# A nanobody against a YbaK-domain protein

The target is a YbaK/aminoacyl-tRNA synthetase-associated domain-containing protein from Limosilactobacillus, and the sequence shown may be a single domain of it.

Target sequence: MTLKFVPFNEHPEYAGKKMQDYLREHQLDSLIKIAKISPDQANGGQVAKAANIDPKKELNCLVLTGKGHGVVKYAAVLVPFQKKINTGSVLKHAMEVHRESFADLKWVTKVTDMEYGSIGPVGLPEDWKLLIDSGIKDLDEVIFGSGRVDSKMLAPVSVFDKVPNVQFVDGLAK

The binder is a 114-residue nanobody, numbered sequentially along the chain rather than by an antibody scheme.

Starting sequence: QVQLVETGGGLVQPGGSLRLSCTASGFTVRDYMMTWYRQAPGKQRELVAVIFSGVDQANYTDSVRGRFTISRDNTKNMVYLQMNSLKPEDTAVYYCNVLGRKSWGQGTQVTVSS

The site on the target combines loop residues (N43, F81 to I85, Y116 and G117), strand residues (N60, L62 and F102) and helical residues (L105 and K106). The nanobody meets it with all three CDRs and part of its framework. Every structure and outcome here is computed, and nothing has been measured.

All substitutions are in the binder. Each mutant is made from, and compared with, the best design so far, called the reference.

## CDR3 and the neighbouring loops

The first mutant combines M33N, D56V and V98G, and ranks far worse. In the reference, M33 in CDR1 lies against target N43 and hydrogen-bonds to it through its own backbone. D56 in CDR2 only grazes target K84, as V98 in CDR3 does target D40 and N43. The mutant has no reliable docked structure, and the damage cannot be assigned to any one substitution.

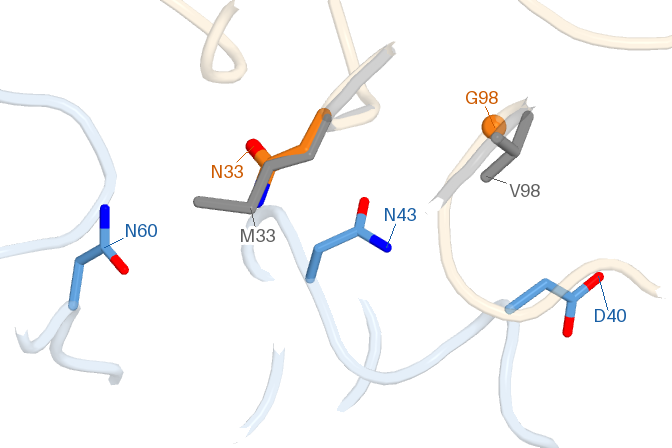
M33N and V98G near target D40, N43 and N60, with the mutant laid onto the reference pose; in the close-ups, old side chains are gray, new ones orange and target residues blue. Throughout, dashed lines are the polar contacts of just the one model drawn; the text goes by what most predictions agree on, which may be fewer bonds.

F52M, L99N and R101G together are predicted to weaken binding greatly. Before the change, F52 in CDR2 rests on target L62 and F102. In CDR3, L99 covers target Y116 and G117, with a backbone hydrogen bond to N43, while R101 skims target D40. Giving up an aromatic ring and making a hydrophobic contact polar could both be costly, but the mutant's placement is too uncertain to show this.

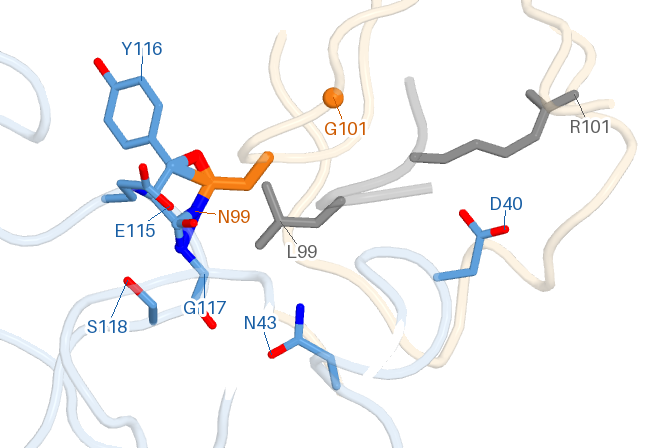
L99N and R101G near target D40, N43, Y116 and G117.

R101G alone ranks worse, again without a dependable pose. The arginine's marginal contact with target D40 hardly explains this, although charge attraction or a more flexible CDR3 might. The triple mutant fares worse still, suggesting that F52M, L99N or both add to the harm.

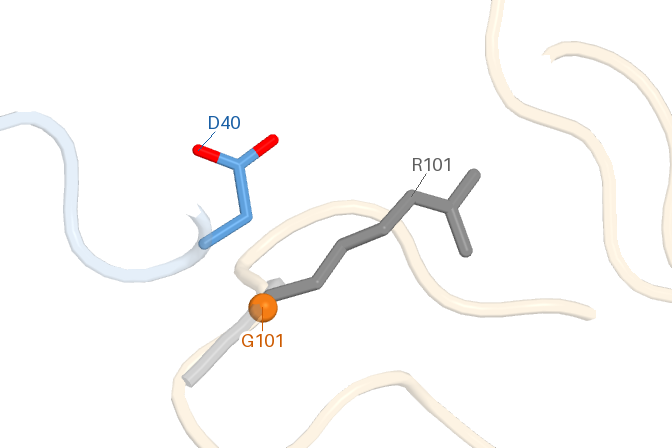
R101G beside target D40.

L99I is predicted to strengthen binding and becomes the reference. Isoleucine stays on target Y116 but loses leucine's contact with G117 and the backbone bond to N43. Elsewhere, binder Y32 settles against target N43, and binder F52 leaves target F102. These contacts show no obvious net gain; perhaps a side chain branched close to the backbone suits the loop's shape.

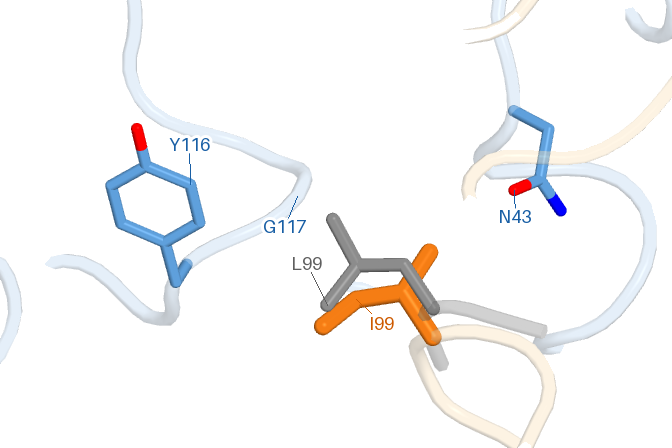
L99I with target N43, Y116 and G117.

## CDR2 and the rim of CDR3

With Q57E, predicted binding is reduced. The CDR2 glutamine lies along target K84, I85 and F102 and hydrogen-bonds to the backbone of I85. Glutamate keeps only the F102 contact, and binder V55 also comes away from target K83. The two side chains are similar in shape, but glutamate cannot donate a hydrogen bond, which may be what the target backbone needs.

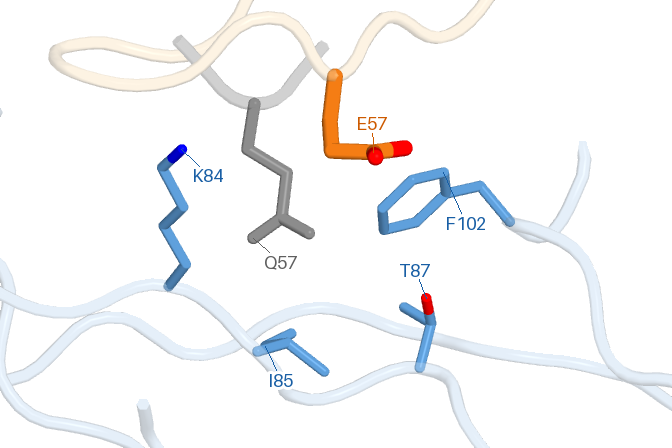
Q57E with target K84, I85, T87 and F102.

The predicted effect of G100I is strongly negative. This CDR3 glycine sits just within reach of target P39 and V149, and the isoleucine mutant cannot be placed with confidence. There may be no room for a bulky side chain, or the loop may need backbone angles that favor glycine.

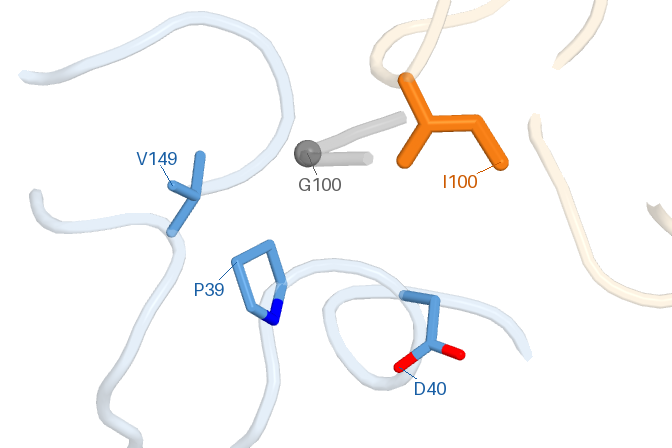
G100I near target P39, D40 and V149.

V55N leaves predicted binding essentially unchanged, so valine stays. Asparagine preserves this CDR2 position's contacts with target K83 and K84 and adds hydrogen bonds to the backbones of F81 and K83. Binder V98 also meets target D40. New hydrogen bonds need not bring a gain, since polar groups must give up water to form them.

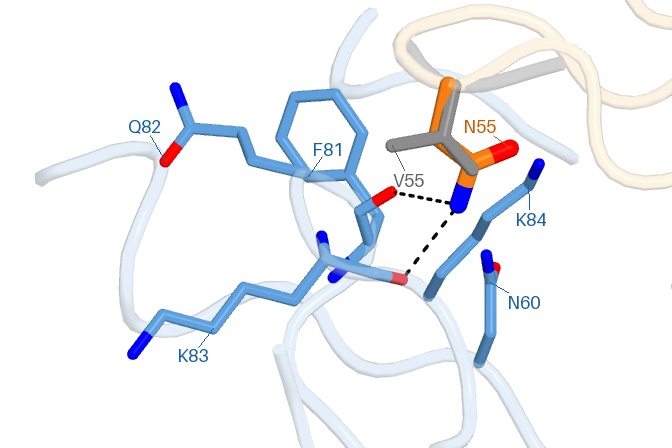
V55N beside the target loop from F81 to K84.

F52W ranks about the same and is not kept. Phenylalanine rests on target L62, whereas the larger tryptophan also reaches N60 and Y116. Meanwhile binder V55 loses its contact with target K84, which may offset the wider coverage.

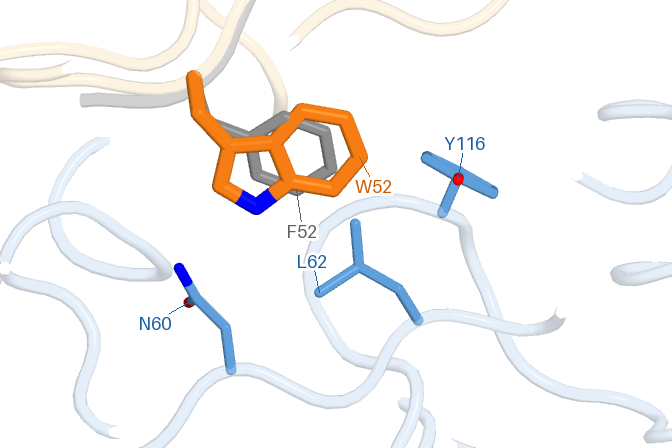
F52W with target N60, L62 and Y116.

N59Y is predicted to weaken binding sharply. In the reference, this CDR2 asparagine nestles against target F102 and L105 and hydrogen-bonds to Y116 and the backbone of A103. No trustworthy complex emerges with tyrosine. A large ring probably cannot fit where the small amide does, or reach the same partners.

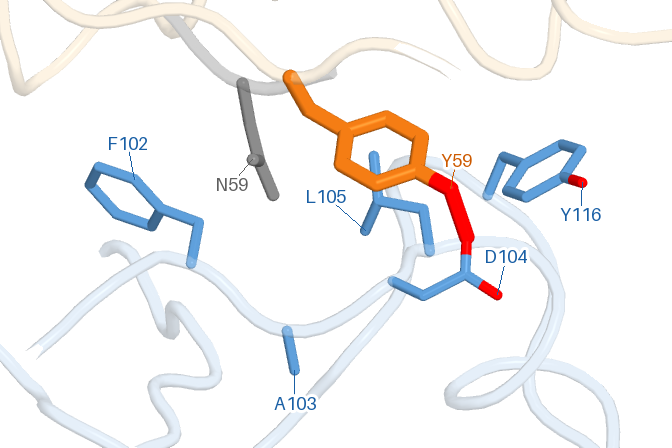
N59Y among target F102, A103, D104, L105 and Y116.

## Where CDR1 and CDR2 meet the target

The combination of M33Y, F52K and G54I ranks better, and all three are carried forward. Binder M33 touches target G117; tyrosine instead lies against N43 and hydrogen-bonds to N60, keeping the backbone bond to N43. Binder K52 exchanges phenylalanine's contact with target L62 for packing on N60 and hydrogen bonds to N60 and the K83 backbone. Binder I54 rests on target F81, which glycine scarcely reaches. Both the polar pairing and the added hydrophobic contact may help, but this mutant cannot separate them.

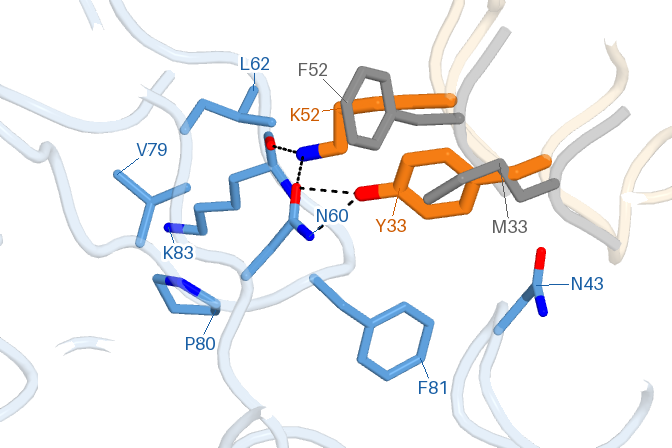
F52K and M33Y with target N43, N60, L62, F81 and K83.

A58T has a neutral predicted effect, and alanine is retained. Either residue at this CDR2 position only brushes target F102. Binder K52 gains contact with target F81, while binder S53 loses a hydrogen bond to the target G44 backbone. The position appears peripheral.

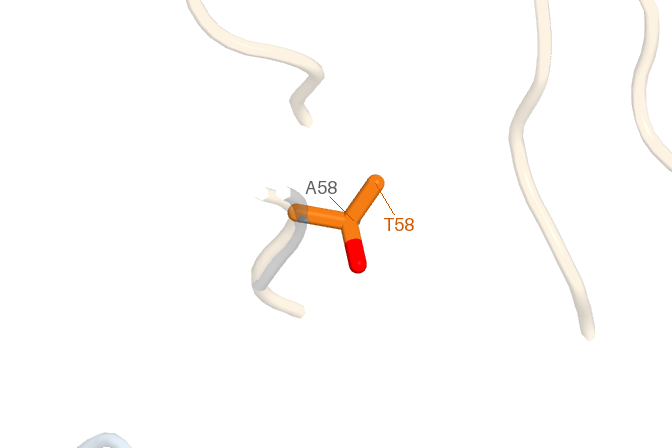
A58T, with no target residue close enough to be drawn.

K52I ranks worse. Isoleucine touches target L62 but gives up lysine's packing on N60 and its hydrogen bonds to N60 and the K83 backbone. Binder S53 also loses its bond to target G44, and binder Q57 its packing on target I85. This supports a role for lysine's reach and amino group in this background, although isoleucine differs from the earlier phenylalanine too.

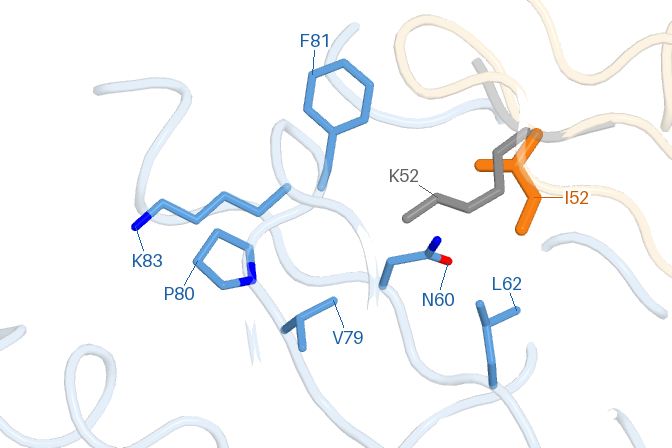
K52I with target N60, L62, F81 and K83.

Predicted binding is greatly reduced by Q57K. The glutamine's contacts with target K84, I85 and F102, including its bond to the I85 backbone, give way to an uncertain pose. Repulsion from target K84 could contribute. Since glutamate also ranks worse, however, the broader inference is that this spot prefers a neutral amide to either charge.

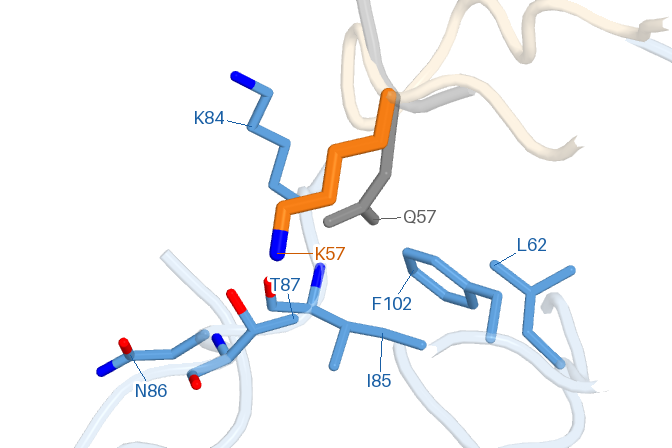
Q57K near target K84, I85 and F102, with the mutant laid onto the reference pose.

## CDR1 and the surface around target N43

For Y32G the predicted effect is positive, and the mutant becomes the reference. The CDR1 tyrosine leans on target N43, which glycine hardly contacts. Binder K52 now meets target F81, binder D56 makes a backbone hydrogen bond to target K84, and binder I99 moves from target Y116 to V149. Hydrogen bonds from binder Y33 to target N60 and from binder S53 to target G44 disappear. Removing the ring may let the loops settle differently, but these exchanges do not clearly explain the gain.

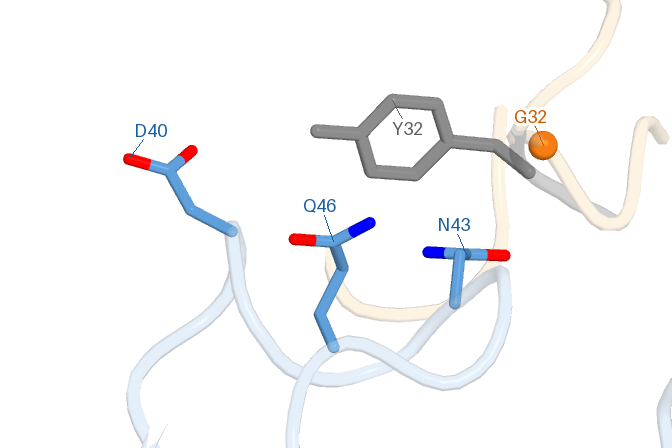
Y32G near target D40, N43 and Q46.

Y33W improves predicted binding and is kept. In the reference, tyrosine's notable interaction is its backbone hydrogen bond to target N43. Tryptophan loses this but spreads across target N60, L62, Y116 and G117. Framework Y60 gains a backbone-to-backbone hydrogen bond with target L105, while binder K52 loses its packing on target F81 and its bond to the K83 backbone. The broad indole ring probably fills this surface more completely.

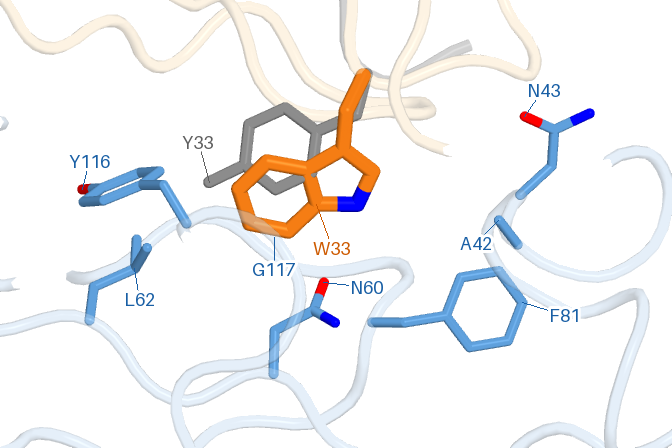
Y33W with target N43, N60, L62, Y116 and G117.

## The whole interface

The best design carries Y32G, M33W, F52K, G54I and L99I relative to the start. It ranks far better than the starting nanobody, and its interface is predicted with confidence.

Final sequence: QVQLVETGGGLVQPGGSLRLSCTASGFTVRDGWMTWYRQAPGKQRELVAVIKSIVDQANYTDSVRGRFTISRDNTKNMVYLQMNSLKPEDTAVYYCNVIGRKSWGQGTQVTVSS

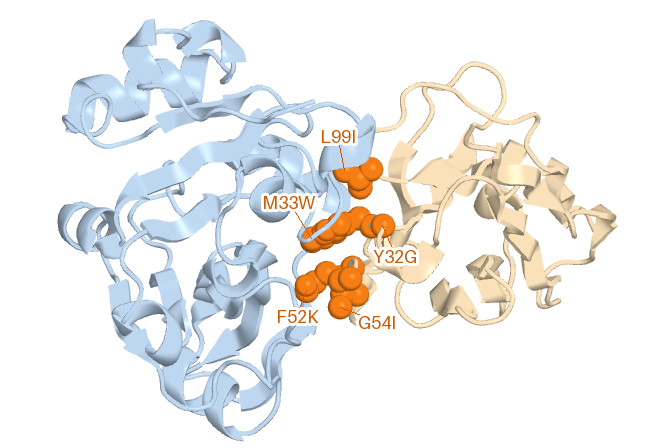
The final complex, with the target pale blue, the binder pale orange and side chains that differ from the start as orange spheres.

The predictions favor a large aromatic at binder position 33, covering target N60, L62, Y116 and G117. Beside it they favor lysine at 52, which in the final model hydrogen-bonds to target N60 and the F81 backbone. Neutral amides suit binder positions 57 and 59, where they bond to the backbones of target I85 and A103. Glycine is preferred to tyrosine at 32, and isoleucine to leucine at 99. Binder I54 covers target F81, though its benefit is never isolated.

Other contacts persist without being varied: binder L47 and V50 rest on target L105 and Y116, and binder E46 forms a salt bridge with target K106. Binder positions 55 and 58 tolerate the modest changes tried. The predictions argue against either charge at 57, bulk at 59 or 100, isoleucine in place of K52, and trimming R101 to glycine.